# Antibody mutations at a charged site on ribose 5-phosphate isomerase B

The target is ribose 5-phosphate isomerase B from the Bacteroidota/Chlorobiota group: MIIPIASDHAGYEAKETTKKILESMGFTPVDFGTHSPDSVDYPDFAIQVAAKVNNGEHNQGILICGSGQGMCMTANKYPNVRGALVYNPDVASITRQHNNANILCLPGRELTKEQLETILNSWFKTEFEGGRHERRVNKIQSLTEKKN

The starting binder is an antibody Fv: VH: DVQLQESGPSLVKPSQTLSLTCSVTGDVNRLAEKSWIRKFPGNRLEYMGYVYYDGDKEYNPSLKSRISITRDTSKNQYYLDLNSVTTEDTATYYCANDPLKYWGQGTLVTVSA VL: DIVLTQSPATLSVTPGNSVSLSCRASQSVKKYLHWYQQKSHESPRLLIKFAKKLESGIPSRFSGSGSGTDFTLSINSVETEDFGMYFCQQSGEDIKTFGGGTKLEIK

A model of the two together, with the target as the first chain:
């Protein structure tokens, strides 16, 4: 499975580590930048991944910044994106199970390699549960789509 | 390694309340579904209900208002209370987690005068 | 309530042969159907999630198929440790339900 991935400068090292973990799990990461630790604006990179998940080109994506907050906020402007800020494996499992989250947002300066490994394993082994969760997830879009 | 274990009485008189405890040990997702299931004589399984960490819960309508499922996160335990039992409540009771991935070993509860 | 009807109630098989167990739902549960094995004096063991996703640690001779209302659990080349009860379970609604079970026994 192809996984689009991006970061700002604060998430750059965690993004490089995450790509290696993904490859070891049998995934193919596609890196949309940033490509150095030089200062950049996180929305410029968030949209590279979020747009492709939103239009269905890719099923899931990963976005990394310092705290993960800005990436998550930017991604969630797209109606078909369900970005989740995840900093432990329990949240990774629950947001997949309950929220059908399709973009994993990571706090790149807050996580060790071991923590990244446990989060990624939990995220990718967990499936959406449907049922009442599908009804609730559908309300995200139906209740917000006419707010303009 | 996740382990669940049911505890409580094995014999309850009709009209009393059946109270069971599920004790959870190991690396379990604290946010996951906590549920009770029972198996009647004759191998029929019945999902009794669930509770989540945030208070989200539902009970099987067949149990009406007789059932309560509660939790104590500080003890890593959750509980089943079934009021006004009859002989038809005789079953093996299981606790389960995540949902229905991890199961306790089951405890037989007999309702008999 | 969504009723799950399993058939046959009992299935006798010689080890090495293949079998299929049926589960039919009273209304669509989409892919939200799961399969469990329960041996005597043991807890149920999850085999298949979401109609066809094999659980970690479950032998590849087990497989699931179907969607909507008709589901099948297949065991290719049954082994002696496979004998016991098999249940389907739906999670298409908040209150989950189980099928009545199929007993797999040695012929």

The site combines a helical stretch of the target (Asp90 to His98), a loop (Glu127 to Gly131) and the arginine-rich helix that follows (Arg132 to Arg136). Numbering is sequential along each chain, and antibody residues are marked heavy or light. All structures and binding outcomes here are computed, with no experimental backing.

Each variant is built on and compared with the template, the best design so far, initially the starting Fv.

## 1. Light Gly92Tyr

Is the light Gly92Tyr variant likely to gain or lose affinity?

Prediction: Likely to lose affinity. In CDR-L3, the glycine just grazes target Gly131. The variant cannot be placed reliably on the target, so its contacts are unknown. A bulky ring may crowd this spot or restrict the loop's backbone. The template stays.

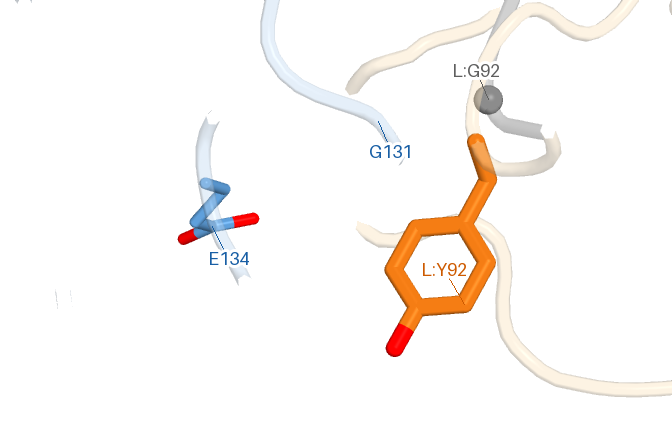
Light Gly92Tyr near target Gly131 and Glu134, with the old side chain gray, the new one orange and target residues blue. Throughout, dashed lines are the polar contacts of just the one model drawn; the text goes by what most predictions agree on, which may be fewer bonds.

## 2. Light Tyr32His

Does light Tyr32His cost us any predicted binding?

Prediction: Yes, binding is expected to fall. This CDR-L1 tyrosine lies against target Glu129 and Gly130, and the variant's pose is uncertain. Glycine leaves backbone exposed, which a broad ring probably covers better than the smaller, more polar histidine. Tyrosine stays.

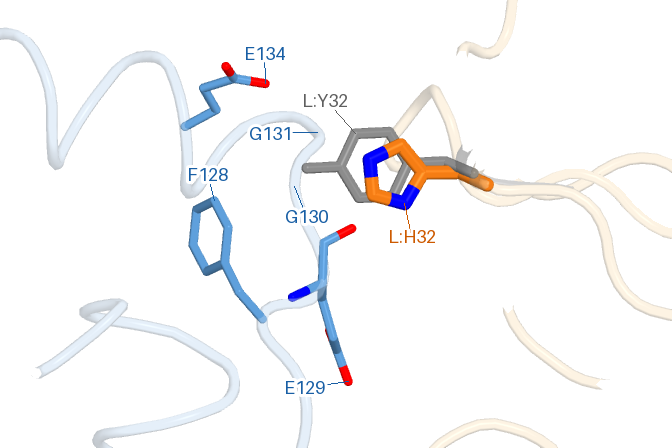
Light Tyr32His beside the target stretch from Phe128 to Gly131.

## 3. Light Lys30Arg and Tyr32Asn

Is the variant with light Lys30Arg and Tyr32Asn predicted to be the better binder?

Prediction: No, predicted worse. In the template's CDR-L1, light Lys30 forms a salt bridge with target Glu134 while light Tyr32 covers the target loop. No dependable pose emerges for the variant. Arginine preserves the charge, making the lost ring the likelier cause, but the effects cannot be separated. Neither mutation is kept.

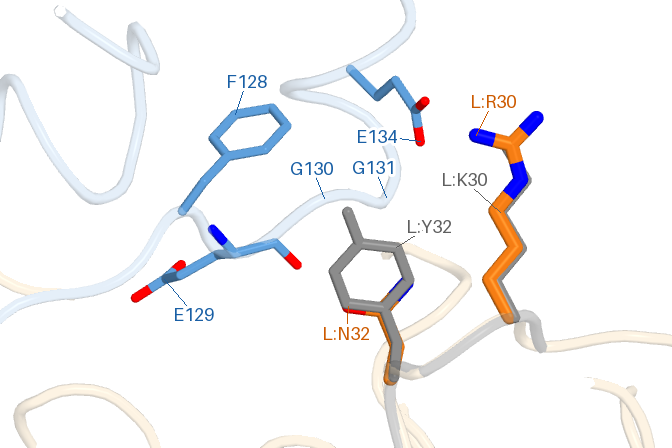
Light Lys30Arg and Tyr32Asn near target Glu129, Gly130 and Glu134, with the variant laid onto the earlier design's pose.

## 4. Heavy Asp56Leu and light Asp94Tyr

Do heavy Asp56Leu and light Asp94Tyr together make a gain-of-affinity change?

Prediction: No, modelled affinity drops. Heavy Asp56, in CDR-H2, pairs with target Arg132 and Arg136, and light Asp94, in CDR-L3, rests against target Arg132. The variant's placement is unreliable. Removing negative charge beside these arginines plausibly hurts, though neither mutation is isolated. Both aspartates stay.

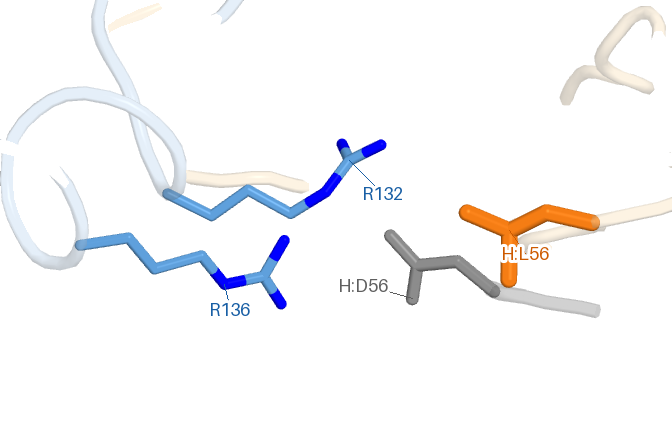
Heavy Asp56Leu beside target Arg132 and Arg136.

## 5. Heavy Asp98Tyr

Does heavy Asp98Tyr weaken or strengthen binding?

Prediction: It weakens computed binding. The CDR-H3 aspartate hydrogen-bonds to target Gln97, whereas the variant has no trustworthy pose. Tyrosine can also hydrogen-bond, but its much longer side chain may not fit here. The template is unchanged.

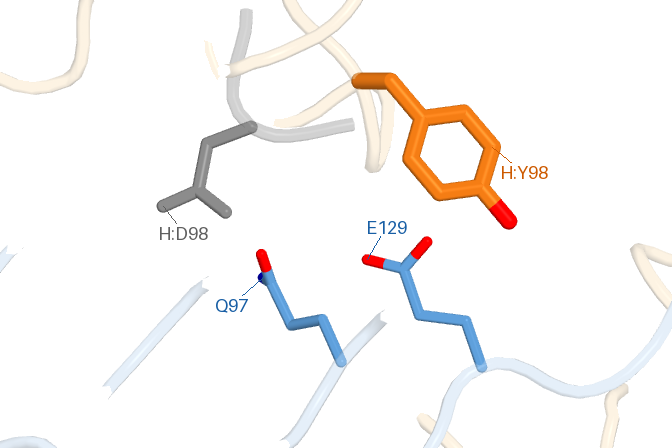
Heavy Asp98Tyr near target Gln97 and Glu129.

## 6. Light Lys53Phe

Assess whether the light Lys53Phe variant is likely to gain or lose affinity.

Prediction: Likely to lose affinity. This CDR-L2 lysine lies along target Glu127 and forms a salt bridge with it. How the variant sits is unclear, but phenylalanine cannot complement a carboxylate, which probably explains the loss. Lysine stays.

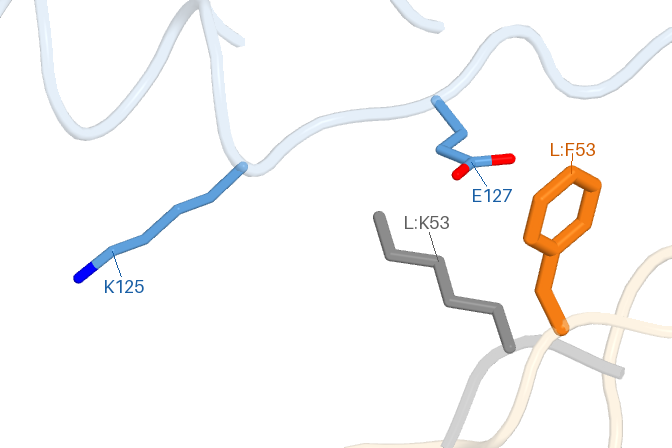
Light Lys53Phe near target Lys125 and Glu127.

## 7. Light Gly92Glu

Is light Gly92Glu expected to cost us binding?

Prediction: Yes, predicted binding declines. Glycine's faint contact with target Gly131 gives way to an uncertain pose. Since an acid and an aromatic both fare worse, the position may need glycine's small size or backbone freedom. The mutation is dropped.

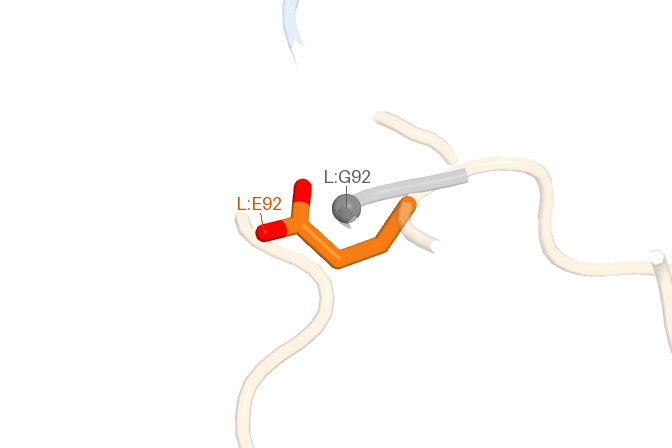
Light Gly92Glu, with no target residue close enough to be drawn.

## 8. Heavy Tyr50Arg and Tyr52Lys

Is the variant with heavy Tyr50Arg and Tyr52Lys predicted to bind better?

Prediction: No, predicted worse. In CDR-H2, heavy Tyr50 touches and hydrogen-bonds to target Arg132, and heavy Tyr52 does likewise with target His98. The variant cannot be positioned with confidence. Added positive charge may be repelled by the target's arginines, although each mutation's share is unknown. Neither is kept.

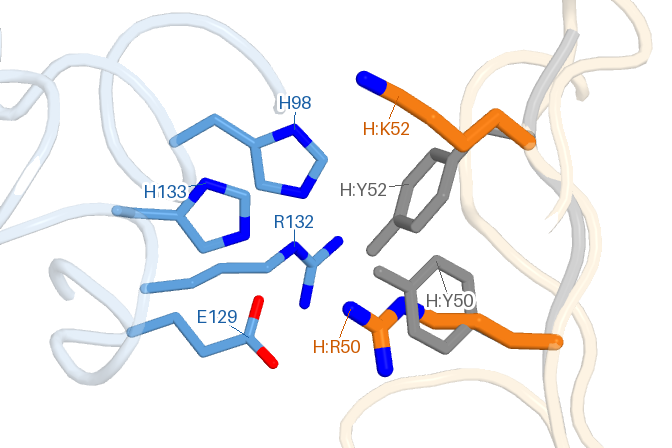
Heavy Tyr50Arg and Tyr52Lys near target His98, Arg132 and His133.

## 9. Heavy Arg30Lys

Is heavy Arg30Lys a gain-of-affinity substitution?

Prediction: Yes, modelled affinity improves greatly. The CDR-H1 arginine only brushes target Asp90, and the lysine makes no lasting contact. Elsewhere, light Tyr32 gains packing against target Phe128, and light Ser91 forms a backbone-to-backbone hydrogen bond with target Gly131. Heavy Asn29 loses its hold on target Asp90, and heavy Asp98 its hydrogen bond to target Gln97.

The Fv may settle differently against the loop, but these contacts do not readily explain so large a gain. This variant becomes the template.

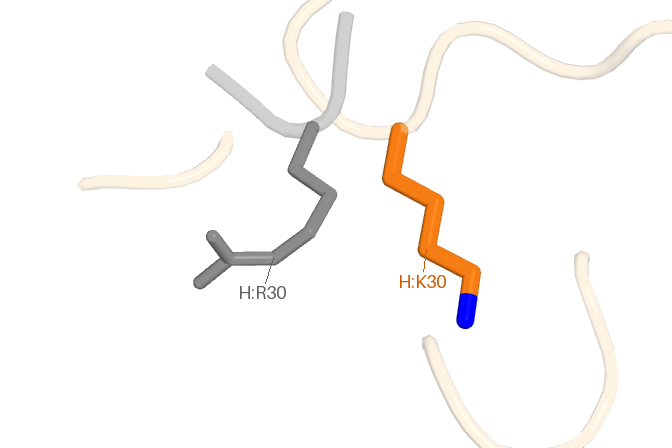
Heavy Arg30Lys, with no target residue near enough to be drawn.

## 10. Light Asp94Glu

Does light Asp94Glu weaken or strengthen binding?

Prediction: It sharply weakens computed binding. In the current template, the aspartate rests against target Arg132 and forms a salt bridge with target Arg135. The variant lacks a reliable pose. Glutamate has the same charge with an extra methylene, suggesting that side-chain length matters here. Aspartate stays.

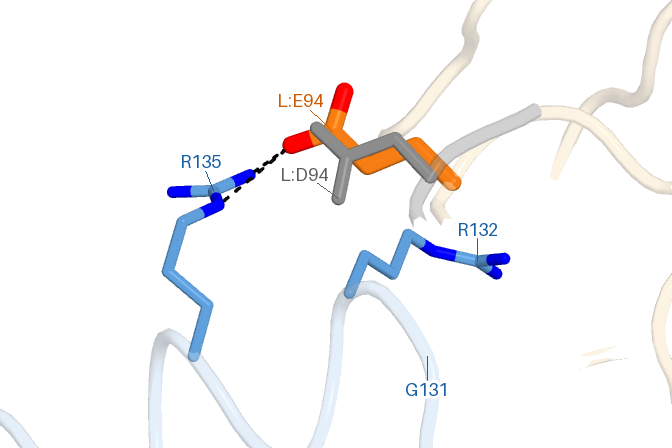
Light Asp94Glu near target Gly131, Arg132 and Arg135.

## 11. Heavy Tyr50Asp and Tyr52Asn

Is the variant with heavy Tyr50Asp and Tyr52Asn likely to gain or lose affinity?

Prediction: Likely to gain affinity. Heavy position 50 trades its hydrogen bond and packing with target Arg132 for a salt bridge, while heavy Glu33 loses its own bridge to that arginine. Heavy position 52 goes from resting on target His98 to skimming His98, Arg132 and His133. Heavy Asn29 regains its packing and hydrogen bond with target Asp90, and heavy Leu31 picks up contact with target Val91.

Given variant 8, acidic or neutral residues seem to suit this patch better than basic ones, though neither mutation can be credited alone. Both enter the template.

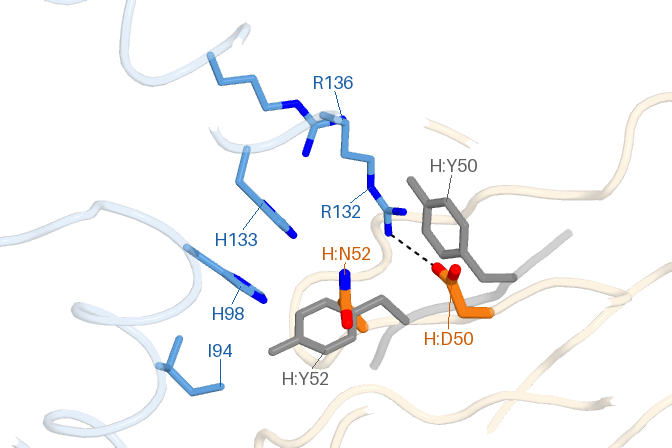
Heavy Tyr50Asp and Tyr52Asn near target His98, Arg132 and His133.

## 12. Light Phe50Leu and Gly92Pro

Do light Phe50Leu and Gly92Pro together cost us any predicted binding?

Prediction: Yes, a large loss is expected. Light Phe50, in CDR-L2, leans on target Glu127, and light Gly92 grazes target Gly131. The variant's pose is unresolved. Leucine offers less flat surface and proline constrains the backbone, so either could be responsible. Neither is kept.

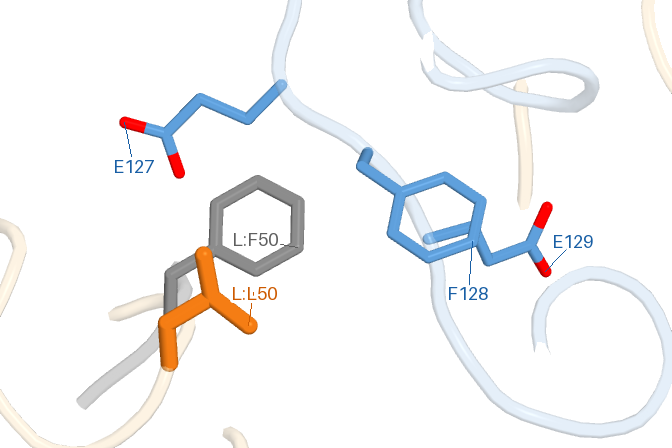
Light Phe50Leu beside target Glu127, Phe128 and Glu129.

## 13. Heavy Asp56Trp

Is the heavy Asp56Trp variant predicted to be the better binder?

Prediction: No, predicted worse. Salt bridges to target Arg132 and Arg136 give way to tryptophan packing against Arg136. Heavy Glu33 now pairs with target Arg132, heavy Glu58 touches that arginine, and heavy Tyr53 meets target His98. A backbone hydrogen bond between heavy Asp98 and target Gln97 disappears. The additions apparently cannot replace a well-placed carboxylate, consistent with variant 4. Aspartate stays.

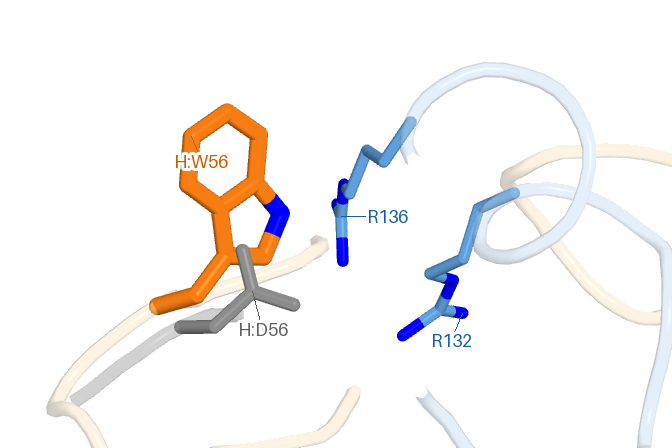
Heavy Asp56Trp beside target Arg132 and Arg136.

## 14. Light Lys96Phe

Is light Lys96Phe a gain-of-affinity substitution?

Prediction: No, modelled affinity is about the same. The CDR-L3 lysine puts positive charge near target Arg132, which phenylalanine removes while scarcely contacting it. Heavy Glu33 gains hydrogen bonds to target His98 and His133, and heavy Asn29 replaces heavy Tyr53 against target Ile94. However, heavy Asp56 loses its salt bridge to target Arg132, and heavy Asp98 its backbone bond to target Gln97. Gains and losses may cancel. The template stays.

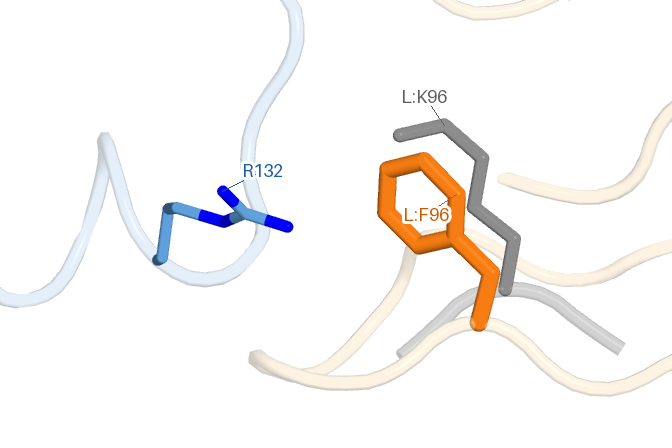
Light Lys96Phe beside target Arg132.

## 15. Light Lys49Leu

Does light Lys49Leu weaken or strengthen binding?

Prediction: It weakens computed binding. This framework lysine forms a salt bridge with target Glu129, whereas leucine makes no persistent contact. Heavy Glu33 gains a bridge to target Arg132, but heavy Leu31 leaves target Val91 and heavy Asp98 loses its backbone bond to target Gln97. The missing charge pair is the likeliest cause, suggesting that framework residues can matter too. Lysine stays.

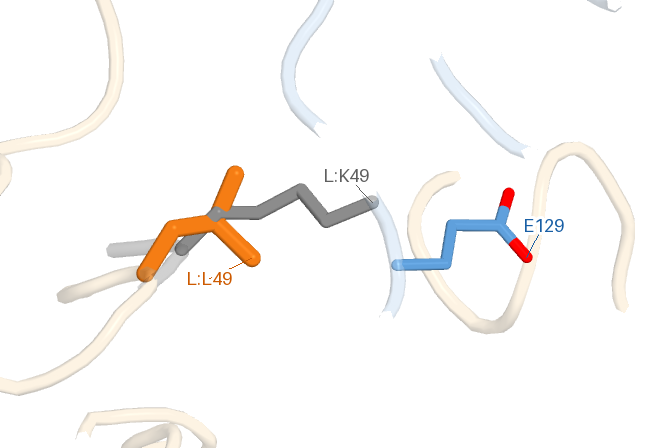
Light Lys49Leu near target Glu129.

## 16. Heavy Pro99His

Assess whether the heavy Pro99His variant is likely to gain or lose affinity.

Prediction: Likely to gain affinity. The CDR-H3 proline sits against target Glu129. Histidine preserves that contact and adds a hydrogen bond to target His98, which proline's side chain cannot make. This probably outweighs the lost backbone bond between heavy Asp98 and target Gln97. The variant becomes the template.

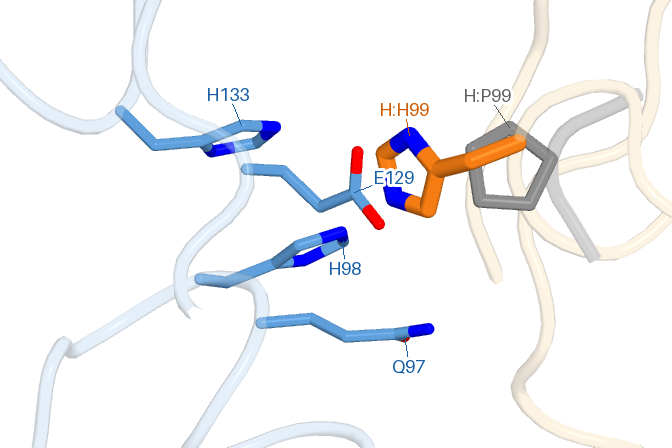
Heavy Pro99His among target Gln97, His98, Glu129 and His133.

## 17. Light Tyr32Ile

Does light Tyr32Ile cost us any predicted binding?

Prediction: Yes, binding is expected to fall. Tyrosine's packing against target Glu129 and Gly130 shrinks to a glancing touch. Light Lys31 also loses its salt bridge to target Glu127, although heavy Glu58 gains packing and a bridge with target Arg132. Alongside the histidine and asparagine variants, this suggests a need for a large, flat ring that hydrophobicity alone cannot meet. Tyrosine stays.

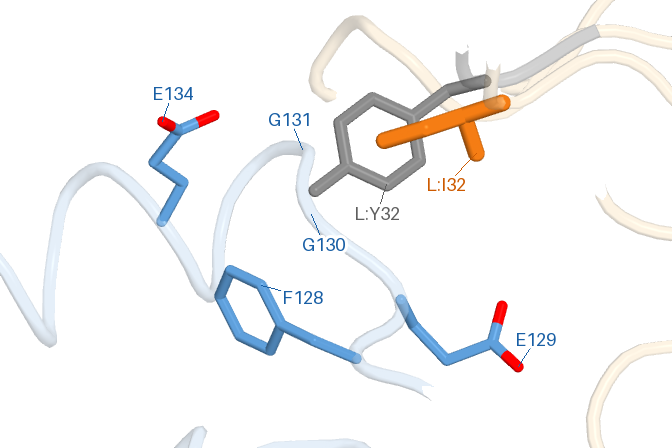
Light Tyr32Ile beside the target stretch from Phe128 to Gly131.

## The final design

Variant 16 is the best overall, carrying heavy Arg30Lys, Tyr50Asp, Tyr52Asn and Pro99His with the original light chain. Its modelled interface is confident, and it is predicted to bind far better than the starting Fv.

Its sequence is: VH: DVQLQESGPSLVKPSQTLSLTCSVTGDVNKLAEKSWIRKFPGNRLEYMGDVNYDGDKEYNPSLKSRISITRDTSKNQYYLDLNSVTTEDTATYYCANDHLKYWGQGTLVTVSA VL: DIVLTQSPATLSVTPGNSVSLSCRASQSVKKYLHWYQQKSHESPRLLIKFAKKLESGIPSRFSGSGSGTDFTLSINSVETEDFGMYFCQQSGEDIKTFGGGTKLEIK

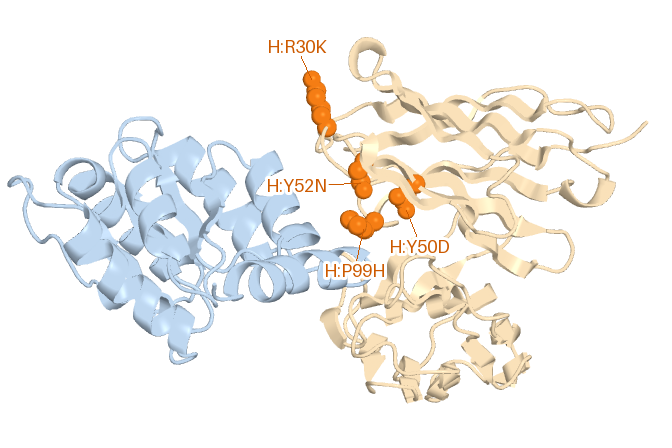
The whole final complex, with the target pale blue, the binder pale orange and side chains that differ from the start as orange spheres.

## What this target wants from a binder

The predictions favor short acidic side chains facing the target's arginine-rich helix: heavy Asp50 at Arg132, heavy Asp56 at Arg132 and Arg136, and light Asp94 at Arg135. Heavy Asp50 is supported only in combination with heavy Asn52.

Opposite the target's glutamates, they favor lysines: light Lys31 and Lys53 at Glu127, light Lys49 at Glu129 and light Lys30 at Glu134. Rings cover the target loop, with light Tyr32 over Glu129 and Gly130 and light Phe50 along Glu127 to Glu129.

Along the target's other helical stretch, heavy Asp98 and His99 supply hydrogen bonds to Gln97 and His98. Heavy Asn29, Leu31 and Tyr53, never mutated here, cover the patch formed by target Asp90, Val91 and Ile94. Lysine is favored over arginine at heavy position 30, for reasons the contacts leave unclear.

The predictions disfavor trading salt bridges for hydrophobic bulk, placing basic residues together at heavy positions 50 and 52, lengthening light Asp94, enlarging heavy Asp98, shrinking light Tyr32 and replacing light Gly92.